# Side-chain recognition in a minibinder for myelin P2 protein

The target is myelin P2 protein isoform X1 from Eurytemora carolleeae.

Target sequence: MPGLKNVLEHQESEFTLLGTPDNYKQILGTWELESSENFVEFMGALGVSSFMLMGEDVMKPIIVFSFVNQLNQFKIETSTALKKCELVFSLGEPFVEITGDGRRTNSTVQLEGNIMTHVQNGELARGEKSTTIVRIFKESSLETECTITGPGEKISCKRVYKRIQDDYALQDLSLCPI

Starting binder: EEEEEEEEEEVIEEIESILSKLSPKQRKKFIKFLKKVKKELAKKGKSSTKDFIKFLKKMMKVLLTF

Co-folded model of the target and the binder:
């Protein structure tokens, strides 16, 4: 609940959605995890045990993409029943991120058409791995490929999300601008 | 302290709130999951409600990584 209050306190930006670029329509909205491939092995390479992942089938992550025209920023809200996280960024502008697995990364997000590439550069001084998340937004599916780009062995996983109705999932929380 | 009683009540309230929002089928799955986590933590000598909540929150954060 702590992150929800911060989001709600920025509600005046809700009224700036009218200028949203048309090509973002395929990206914006609510997506629910449908399937994962090689995720356990991938997370294991990041130091996360399979025991830590056993809730995935029960608590499918939901991702909400929104855009705040006034700030020229995307917002990614990810949630399960017990936890909600928020990430805010502008395309092409580096930012510091704490990943869910605990890495501090220098991250950048680019968008080319319907392909969003999220690079998470780990701190080499800490021996932390770098990852890249490639998201391909289709009409009803979001195909995500996550890759550990180094140091060490290159390992990938695939996660596929399906689009769901916005008023159904986190609409109340994601409507803070709207 | 001395926080154990507070956390126990908070855990119960949080879990009950979540359960009230789930369908009967989802609720059954969620309870089974919680029992499995508690069992696995007990094997590691971590049977307090505080350990359970801390672990659940960590699990949820990890699941949201990608």
């Amino acid at each position: 609940m702590p992150g929800l209050k911060n989001v709600l306190e920025h509600q005046e930006s809700e009224f700036t959605l009218l200028g949203t670029p048309d090509n973002y329509k395929q990206i914006l909205g609510t997506w629910e995890l449908e399937s994962s491939e090689n995720f356990v092995e991938f997370m294991g390479a990041l130091g996360v045990s399979s025991f830590m992942l056993m809730g995935e089938d029960v608590m499918k992550p939901i991702i909400v993409f929104s855009f705040v025209n006034q700030l020229n920023q995307f917002k990614i809200e990810t949630s399960t029943a017990l936890k909600k996280c928020e990430l805010v960024f502008s395309l092409g502008e580096p930012f510091v991120e704490i990943t869910g697995d605990g890495r501090r990364t220098n991250s950048t997000v680019q968008l080319e058409g319907n392909i969003m590439t999220h690079v998470q550069n780990g701190e080499l001084a800490r021996g932390e791995k770098s990852t890249t998340i490639v998201r391909i937004f289709k009409e009803s599916s979001l195909e995500t490929e996550c890759t550990i780009t180094g140091p060490g062995e290159k390992i990938s996983c695939k996660r596929v999300y399906k689009r769901i109705q916005d008023d159904y999932a986190l609409q109340d929380l994601s409507l803070c601008p709207i | 302290e001395e926080e154990e009683e507070e956390e126990e009540e908070e855990v119960i309230e949080e879990i009950e709130s979540i359960l009230s929002k789930l369908s009967p089928k989802q609720r059954k799955k969620f309870i089974k999951f919680l029992k499995k986590v508690k069992k696995e933590l007990a094997k590691k000598g971590k049977s307090s409600t505080k350990d359970f909540i801390k672990f659940l929150k960590k699990m949820m954060k990890v699941l949201l990584t990608f």

Every structure and every effect on binding described here is a computational prediction, not an experimental measurement.

## Trial 1

The starting binder receives V11M, E14R and F66V. V11 and E14, in helix 1, have no steady target contact, while the terminal F66 lies against a hydrophobic group including target F39, F42, M43 and I133.

The calculation favors the combination, which becomes the template. M11 reaches target L82, and R14 reaches target L175. V66 touches fewer residues but keeps the backbone hydrogen bond to target Y161, and both it and binder L63 gain one to target R159. A smaller terminal residue may let the backbone seat better, although helix 1 could equally explain the gain.

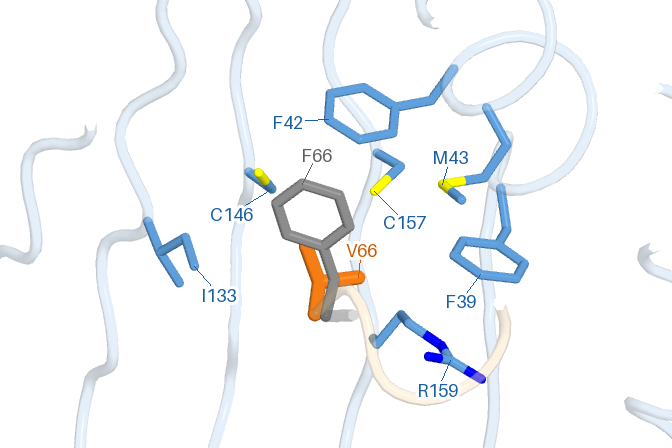
F66V near target F39, I133, C146 and R159, with the old side chain gray, the new one orange and target residues blue. Only one of the repeated predictions is pictured each time, with dashes for its possible hydrogen bonds; a bond that most other predictions lack is treated as absent in the text.

## Trial 2

K58A and K61D remove two positive charges from helix 3. K58 rests on target M52, and K61 on target K83 and G100.

The pair is expected to enhance affinity and enters the template. A58 only grazes target M52, but D61 forms a salt bridge with target K83. Turning a like-charge encounter into an ion pair is the likeliest benefit.

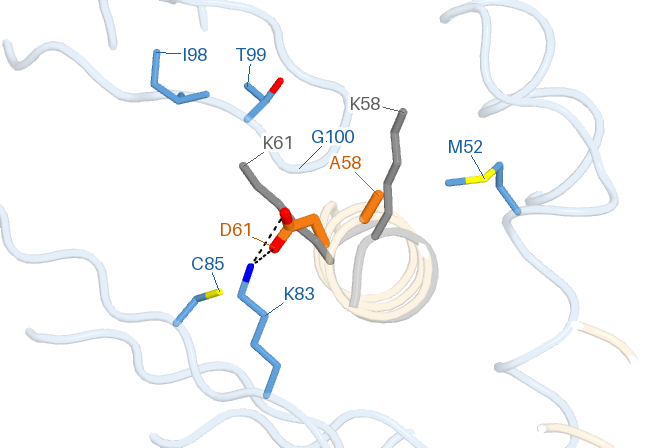
K61D and K58A beside target M52, K83 and G100.

## Trial 3

The replacements are M11V, E40M and D61Y. M11 touches target L82, E40 in helix 2 touches target F51, and D61 pairs with target K83.

This variant is strongly disfavored by the calculation, so the template stands. M40 still meets target F51, but V11 loses its contact. Y61 hydrogen-bonds to the backbone of target I98, which may be poor compensation for the lost salt bridge.

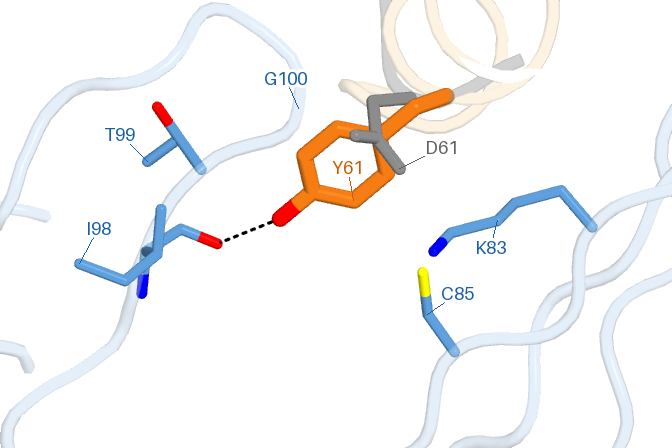
D61Y among target K83, C85, I98 and G100.

## Trial 4

M11R, I15V and D61E alter two helix 1 residues near target L82, which I15 only brushes, and the partner of target K83.

A large reduction in affinity is expected, and none is kept. R11 and V15 make no steady contact. E61 touches target K83 without forming a salt bridge, suggesting that side-chain length matters here as well as charge.

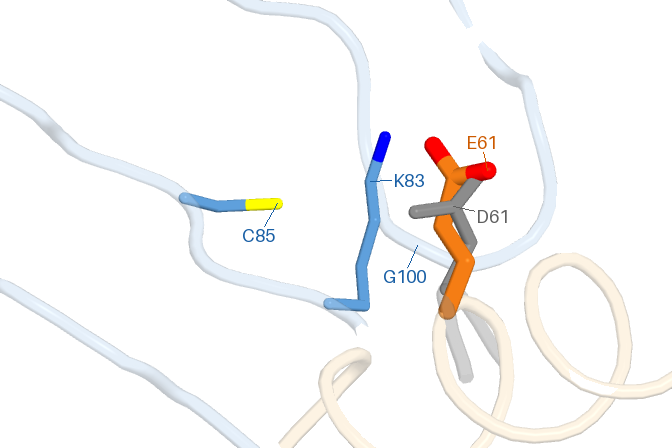
D61E near target K83, C85 and G100.

## Trial 5

F33H, L63K and V66W are tried together. F33, in helix 2, covers target M54, G55, V58 and M59. L63 meets target L53, G55 and E56, and V66 sits against target C146 and R159.

The calculation strongly disfavors the set, which is dropped. No reliable binding arrangement emerges, so new contacts cannot be assigned. Added polarity at two hydrophobic positions and crowding at the terminus are both plausible causes.

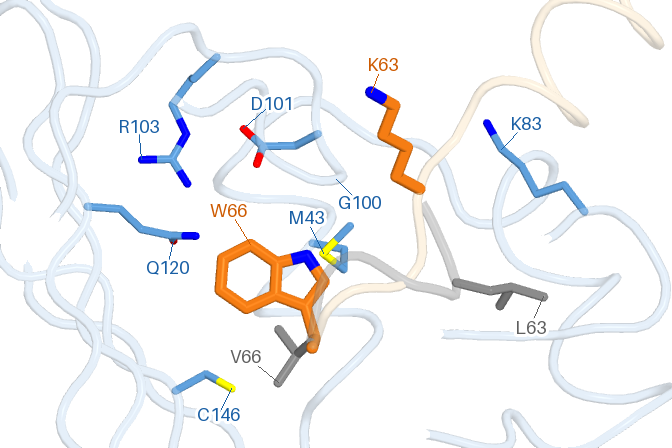
V66W and L63K, shown with target M43, D101, R103 and C146.

## Trial 6

L63I, L64M and V66T change the binder's end while roughly preserving side-chain size. L63 and V66 hydrogen-bond through their backbones to target R159 and Y161, respectively, and L64 nestles against target P61, T78, S79 and T80.

Affinity is expected to fall sharply, and the template is retained. Again the model cannot place the binder with confidence. This segment may need particular shapes, since isoleucine branches earlier than leucine, methionine is unbranched, and threonine puts a hydroxyl where valine has a methyl.

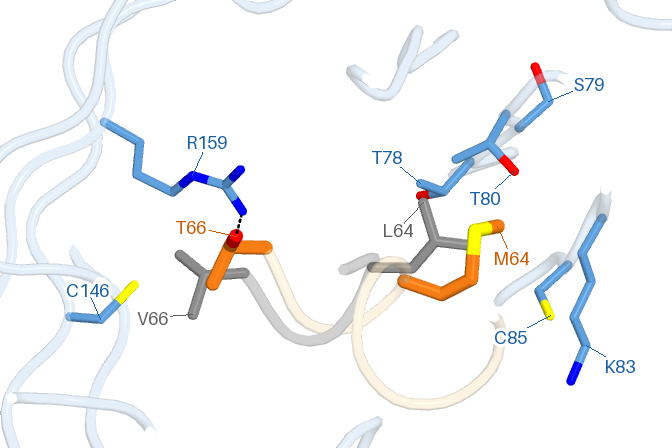
V66T and L64M with target T78, T80, C146 and R159.

## Trial 7

Next come L22F, Q26G and L64I. L22, in the loop after helix 1, contacts target L175, which Q26 in helix 2 grazes. L64 lies on target P61 and T78 through T80.

These are heavily disfavored by the calculation and discarded. F22 and G26 lack steady contacts, and I64 keeps target T78 and adds C85 but loses the rest. Branching near the backbone may spoil that fit, and glycine may also loosen helix 2.

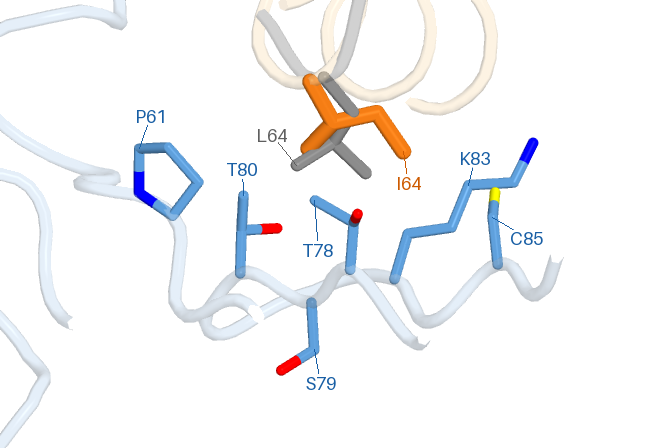
L64I among target P61, T78, T80 and C85.

## Trial 8

This trial combines L22M, F30Q and L56M. L22 touches target L175, F30 in helix 2 lies on target M59 and L82, and L56 in helix 3 skims target L82.

The set is expected to reduce affinity greatly and is left behind. M22 loses its contact, M56 remains marginal, and Q30 meets target I178 instead of the ring's two partners. An amide is probably a poor cover for that nonpolar patch.

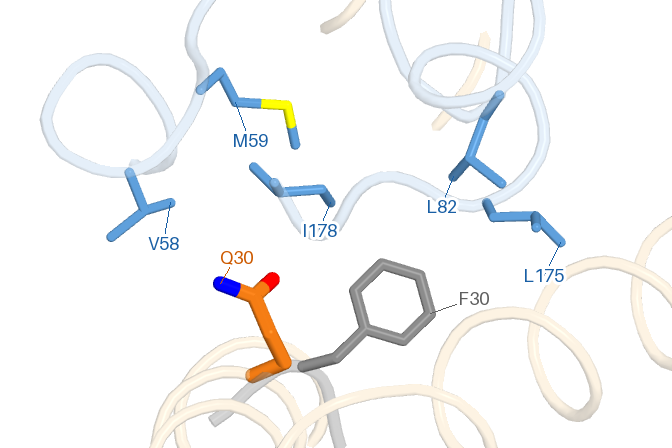
F30Q near target M59, L82 and I178.

## Trial 9

I18T, K36N and K57S place a small polar residue in each helix. I18 contacts target A81 and L82, K36 contacts target M54, and K57 lies at the edge of target K83.

The calculation favors all three together, and they join the template. T18 largely withdraws and N36 stays on target M54, while S57 hydrogen-bonds to target K83. As in trial 2, exchanging a nearby lysine for a polar partner of target K83 may account for the gain.

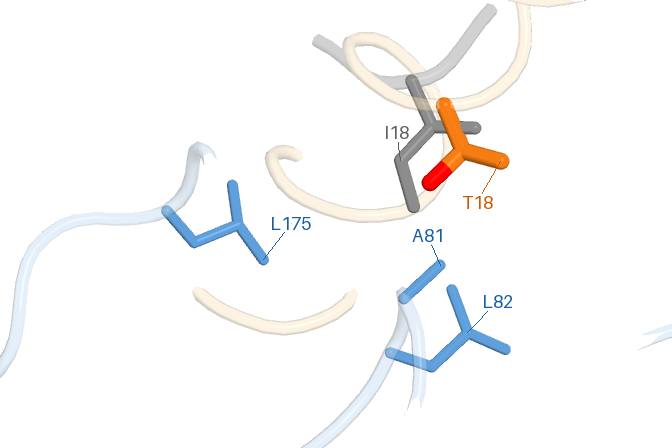
I18T beside target A81, L82 and L175.

## Trial 10

F30Y, F33Y and M60F enlarge three side chains. F30 touches target L82, F33 spans target M54, G55, V58 and M59, and M60 in helix 3 fits among target M59, T80, L82 and K83.

Much lower affinity is expected, leaving the template unchanged. Y30 gains neighbors, but Y33 loses target V58, F60 loses target T80, and binder D61 no longer rests on target K83. The rigid ring at 60 may disturb a space that suits flexible methionine.

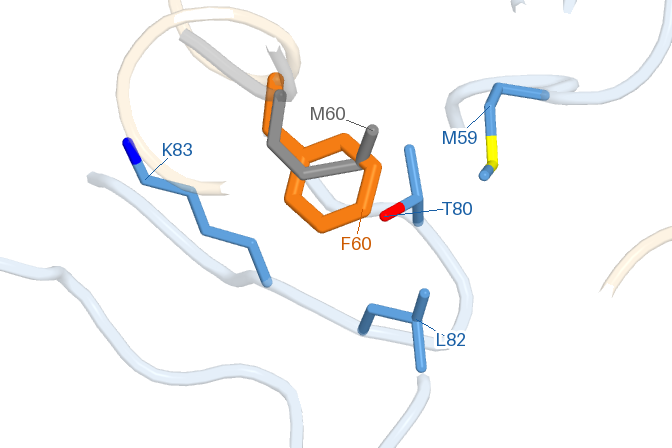
M60F among target M59, T80, L82 and K83.

## Trial 11

S17L, N36L and M60L introduce three leucines. S17 has no steady target contact, N36 touches target M54, and M60 reaches target T80 as well as M59, L82 and K83.

The calculation disfavors this variant by a wide margin, and it is set aside. L17 finds no partner, while L36 adds target F51. L60, like F60, misses target T80, and binder D61 again loses its packing against target K83. The repetition suggests that methionine's unbranched reach matters.

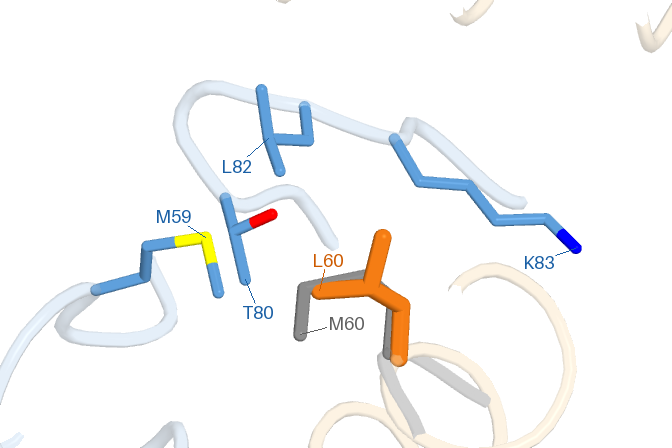
M60L with target M59, T80, L82 and K83.

## Trial 12

V37T, F55A and M59Q surround the target's helical patch at F51. V37 in helix 2 grazes target F51 and M54. In helix 3, F55 contacts target F51 and M52, and binder M59 contacts target M52 and M54.

Enhanced affinity is expected, and this becomes the template. T37 and A55 both touch target F51, while Q59 hydrogen-bonds to its backbone and stays against target M52. Removing the ring may give the glutamine room to make this bond, though the contributions cannot be separated.

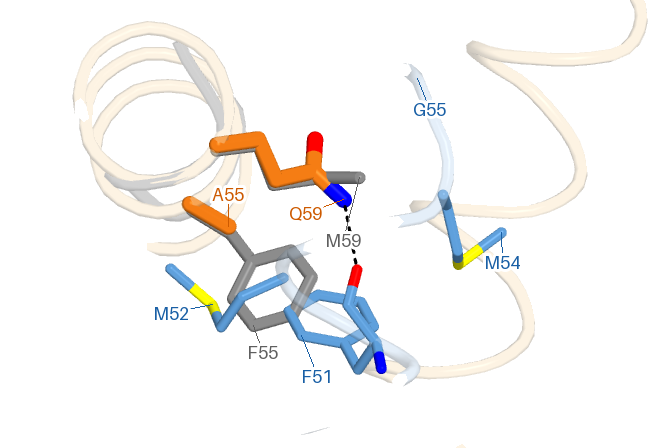
M59Q and F55A beside target F51, M52 and M54.

## Trial 13

E16R, K28R and K35D change residues in helices 1 and 2 that have no steady target contact.

Predicted affinity is essentially unchanged, and the template stays. The new side chains also remain clear of the target, which probably explains why even two charge reversals matter so little.

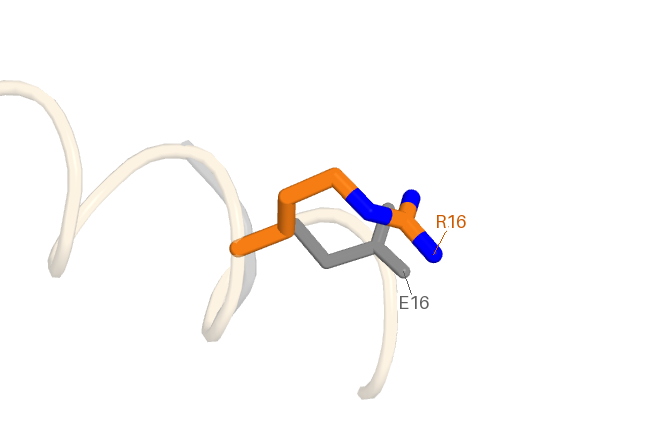
E16R, with no target residue close enough to be drawn.

## Trial 14

The replacements are F30I, F33I and L64W. F30 touches target M59, L82 and I178, F33 covers target M54, G55, V58 and M59, and L64 occupies the site at target P61 and T78.

They are strongly disfavored by the calculation and not adopted. No dependable complex is predicted. Isoleucine may cover too little of the surface under the two rings, and tryptophan may overfill the leucine's site.

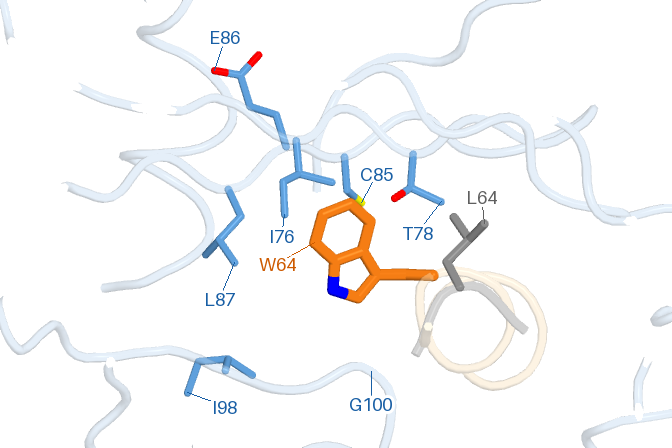
L64W, shown with target I76, T78, C85 and L87.

## Trial 15

K29H, S57K and D61T alter three polar contacts. K29 in helix 2 hydrogen-bonds to the backbone of target D57, while binder S57 and D61 both engage target K83.

The set is expected to reduce affinity, so the template remains. H29 touches target D57 and V58 without the hydrogen bond, K57 has no steady contact, and T61 keeps only target G100. Leaving target K83 without either partner is a likely cost.

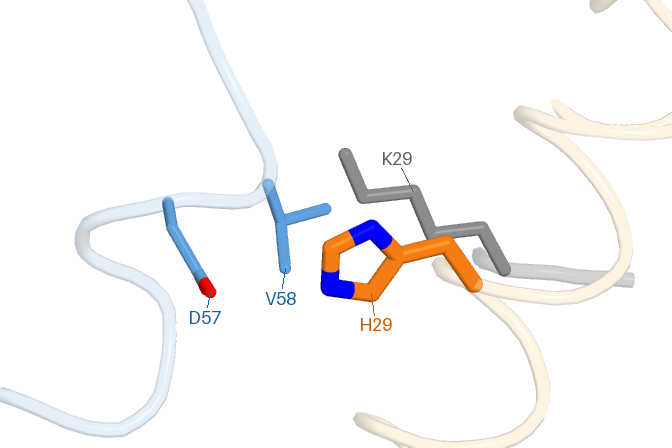
K29H next to target D57 and V58.

## Trial 16

K21Y, Q26K and F30Y lie near the target's C-terminal end. K21 in helix 1 touches target S174, Q26 brushes target I178, and F30 contacts target M59, L82 and I178.

The calculation disfavors them, and they are not carried forward. K26 gains a hydrogen bond to the backbone of target I178, but Y30 loses that residue and Y21 only skims target L173. The lost packing may outweigh the new bond.

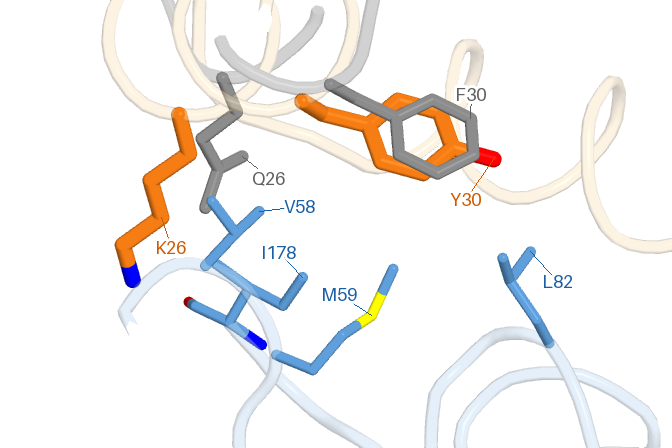
F30Y and Q26K with target V58, M59, L82 and I178.

## Trial 17

Q26L, A55M and L63N are combined. Q26 grazes target I178, and A55 touches target F51. L63 lies on target G55, E56 and M59, with a backbone hydrogen bond to target R159.

A steep drop in affinity is expected, and the template holds. L26 settles on target I178 and M55 adds target M52. N63 hydrogen-bonds to the backbone of target M52 but loses the leucine's packing and its link to target R159, probably the greater loss.

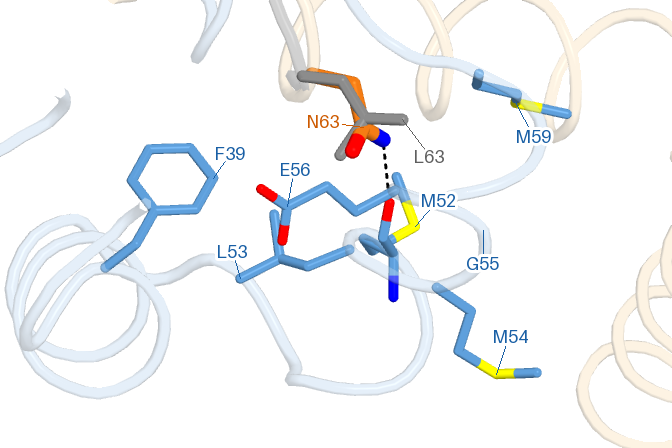
L63N among target M52, G55, E56 and M59.

## What the predictions favor

The best design is the template from trial 12, which also carries the replacements from trials 1, 2 and 9. The calculation favors it greatly over the start and models its interface with confidence.

Final binder: EEEEEEEEEEMIERIESTLSKLSPKQRKKFIKFLKNTKKELAKKGKSSTKDFIKALSAQMDVLLTV

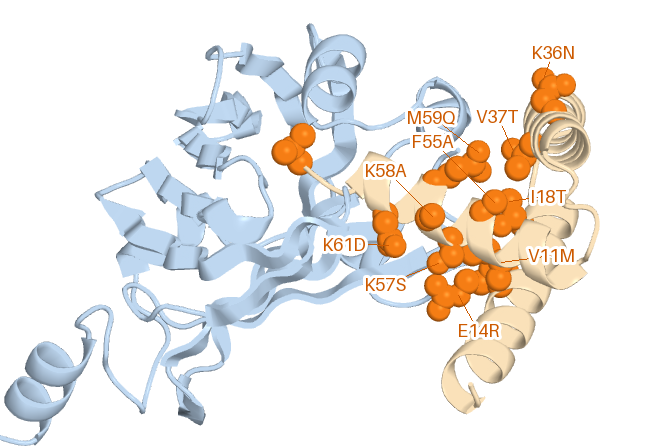
The whole final complex, with the target pale blue, the binder pale orange and side chains that differ from the start as orange spheres.

Because replacements come in groups, preferences at single positions are inferences. The predictions favor a closely fitted hydrophobic end on the binder: M60 reaching target T80, L63 against target G55 and M59, L64 at target P61 and T78, and a compact V66 whose backbone bonds to target R159 and Y161. Binder F30 and F33 supply aromatic cover around target M59, and M11 adds contact with target L82.

The preferred polar partners are a short acid at binder 61 and serine at 57 for target K83, and glutamine at 59, beside a small residue at 55, for the backbone of target F51. Charge at binder 16, 28 and 35 appears to matter little.

The predictions argue against lysines near target K83, polar substitutes at binder 30, 33, 63 and 66, and tryptophan at binder 64 or 66. Even conservative changes to binder M60, D61, L63 and L64 appear only in disfavored variants, suggesting that this target asks for the right shape as well as the right chemistry.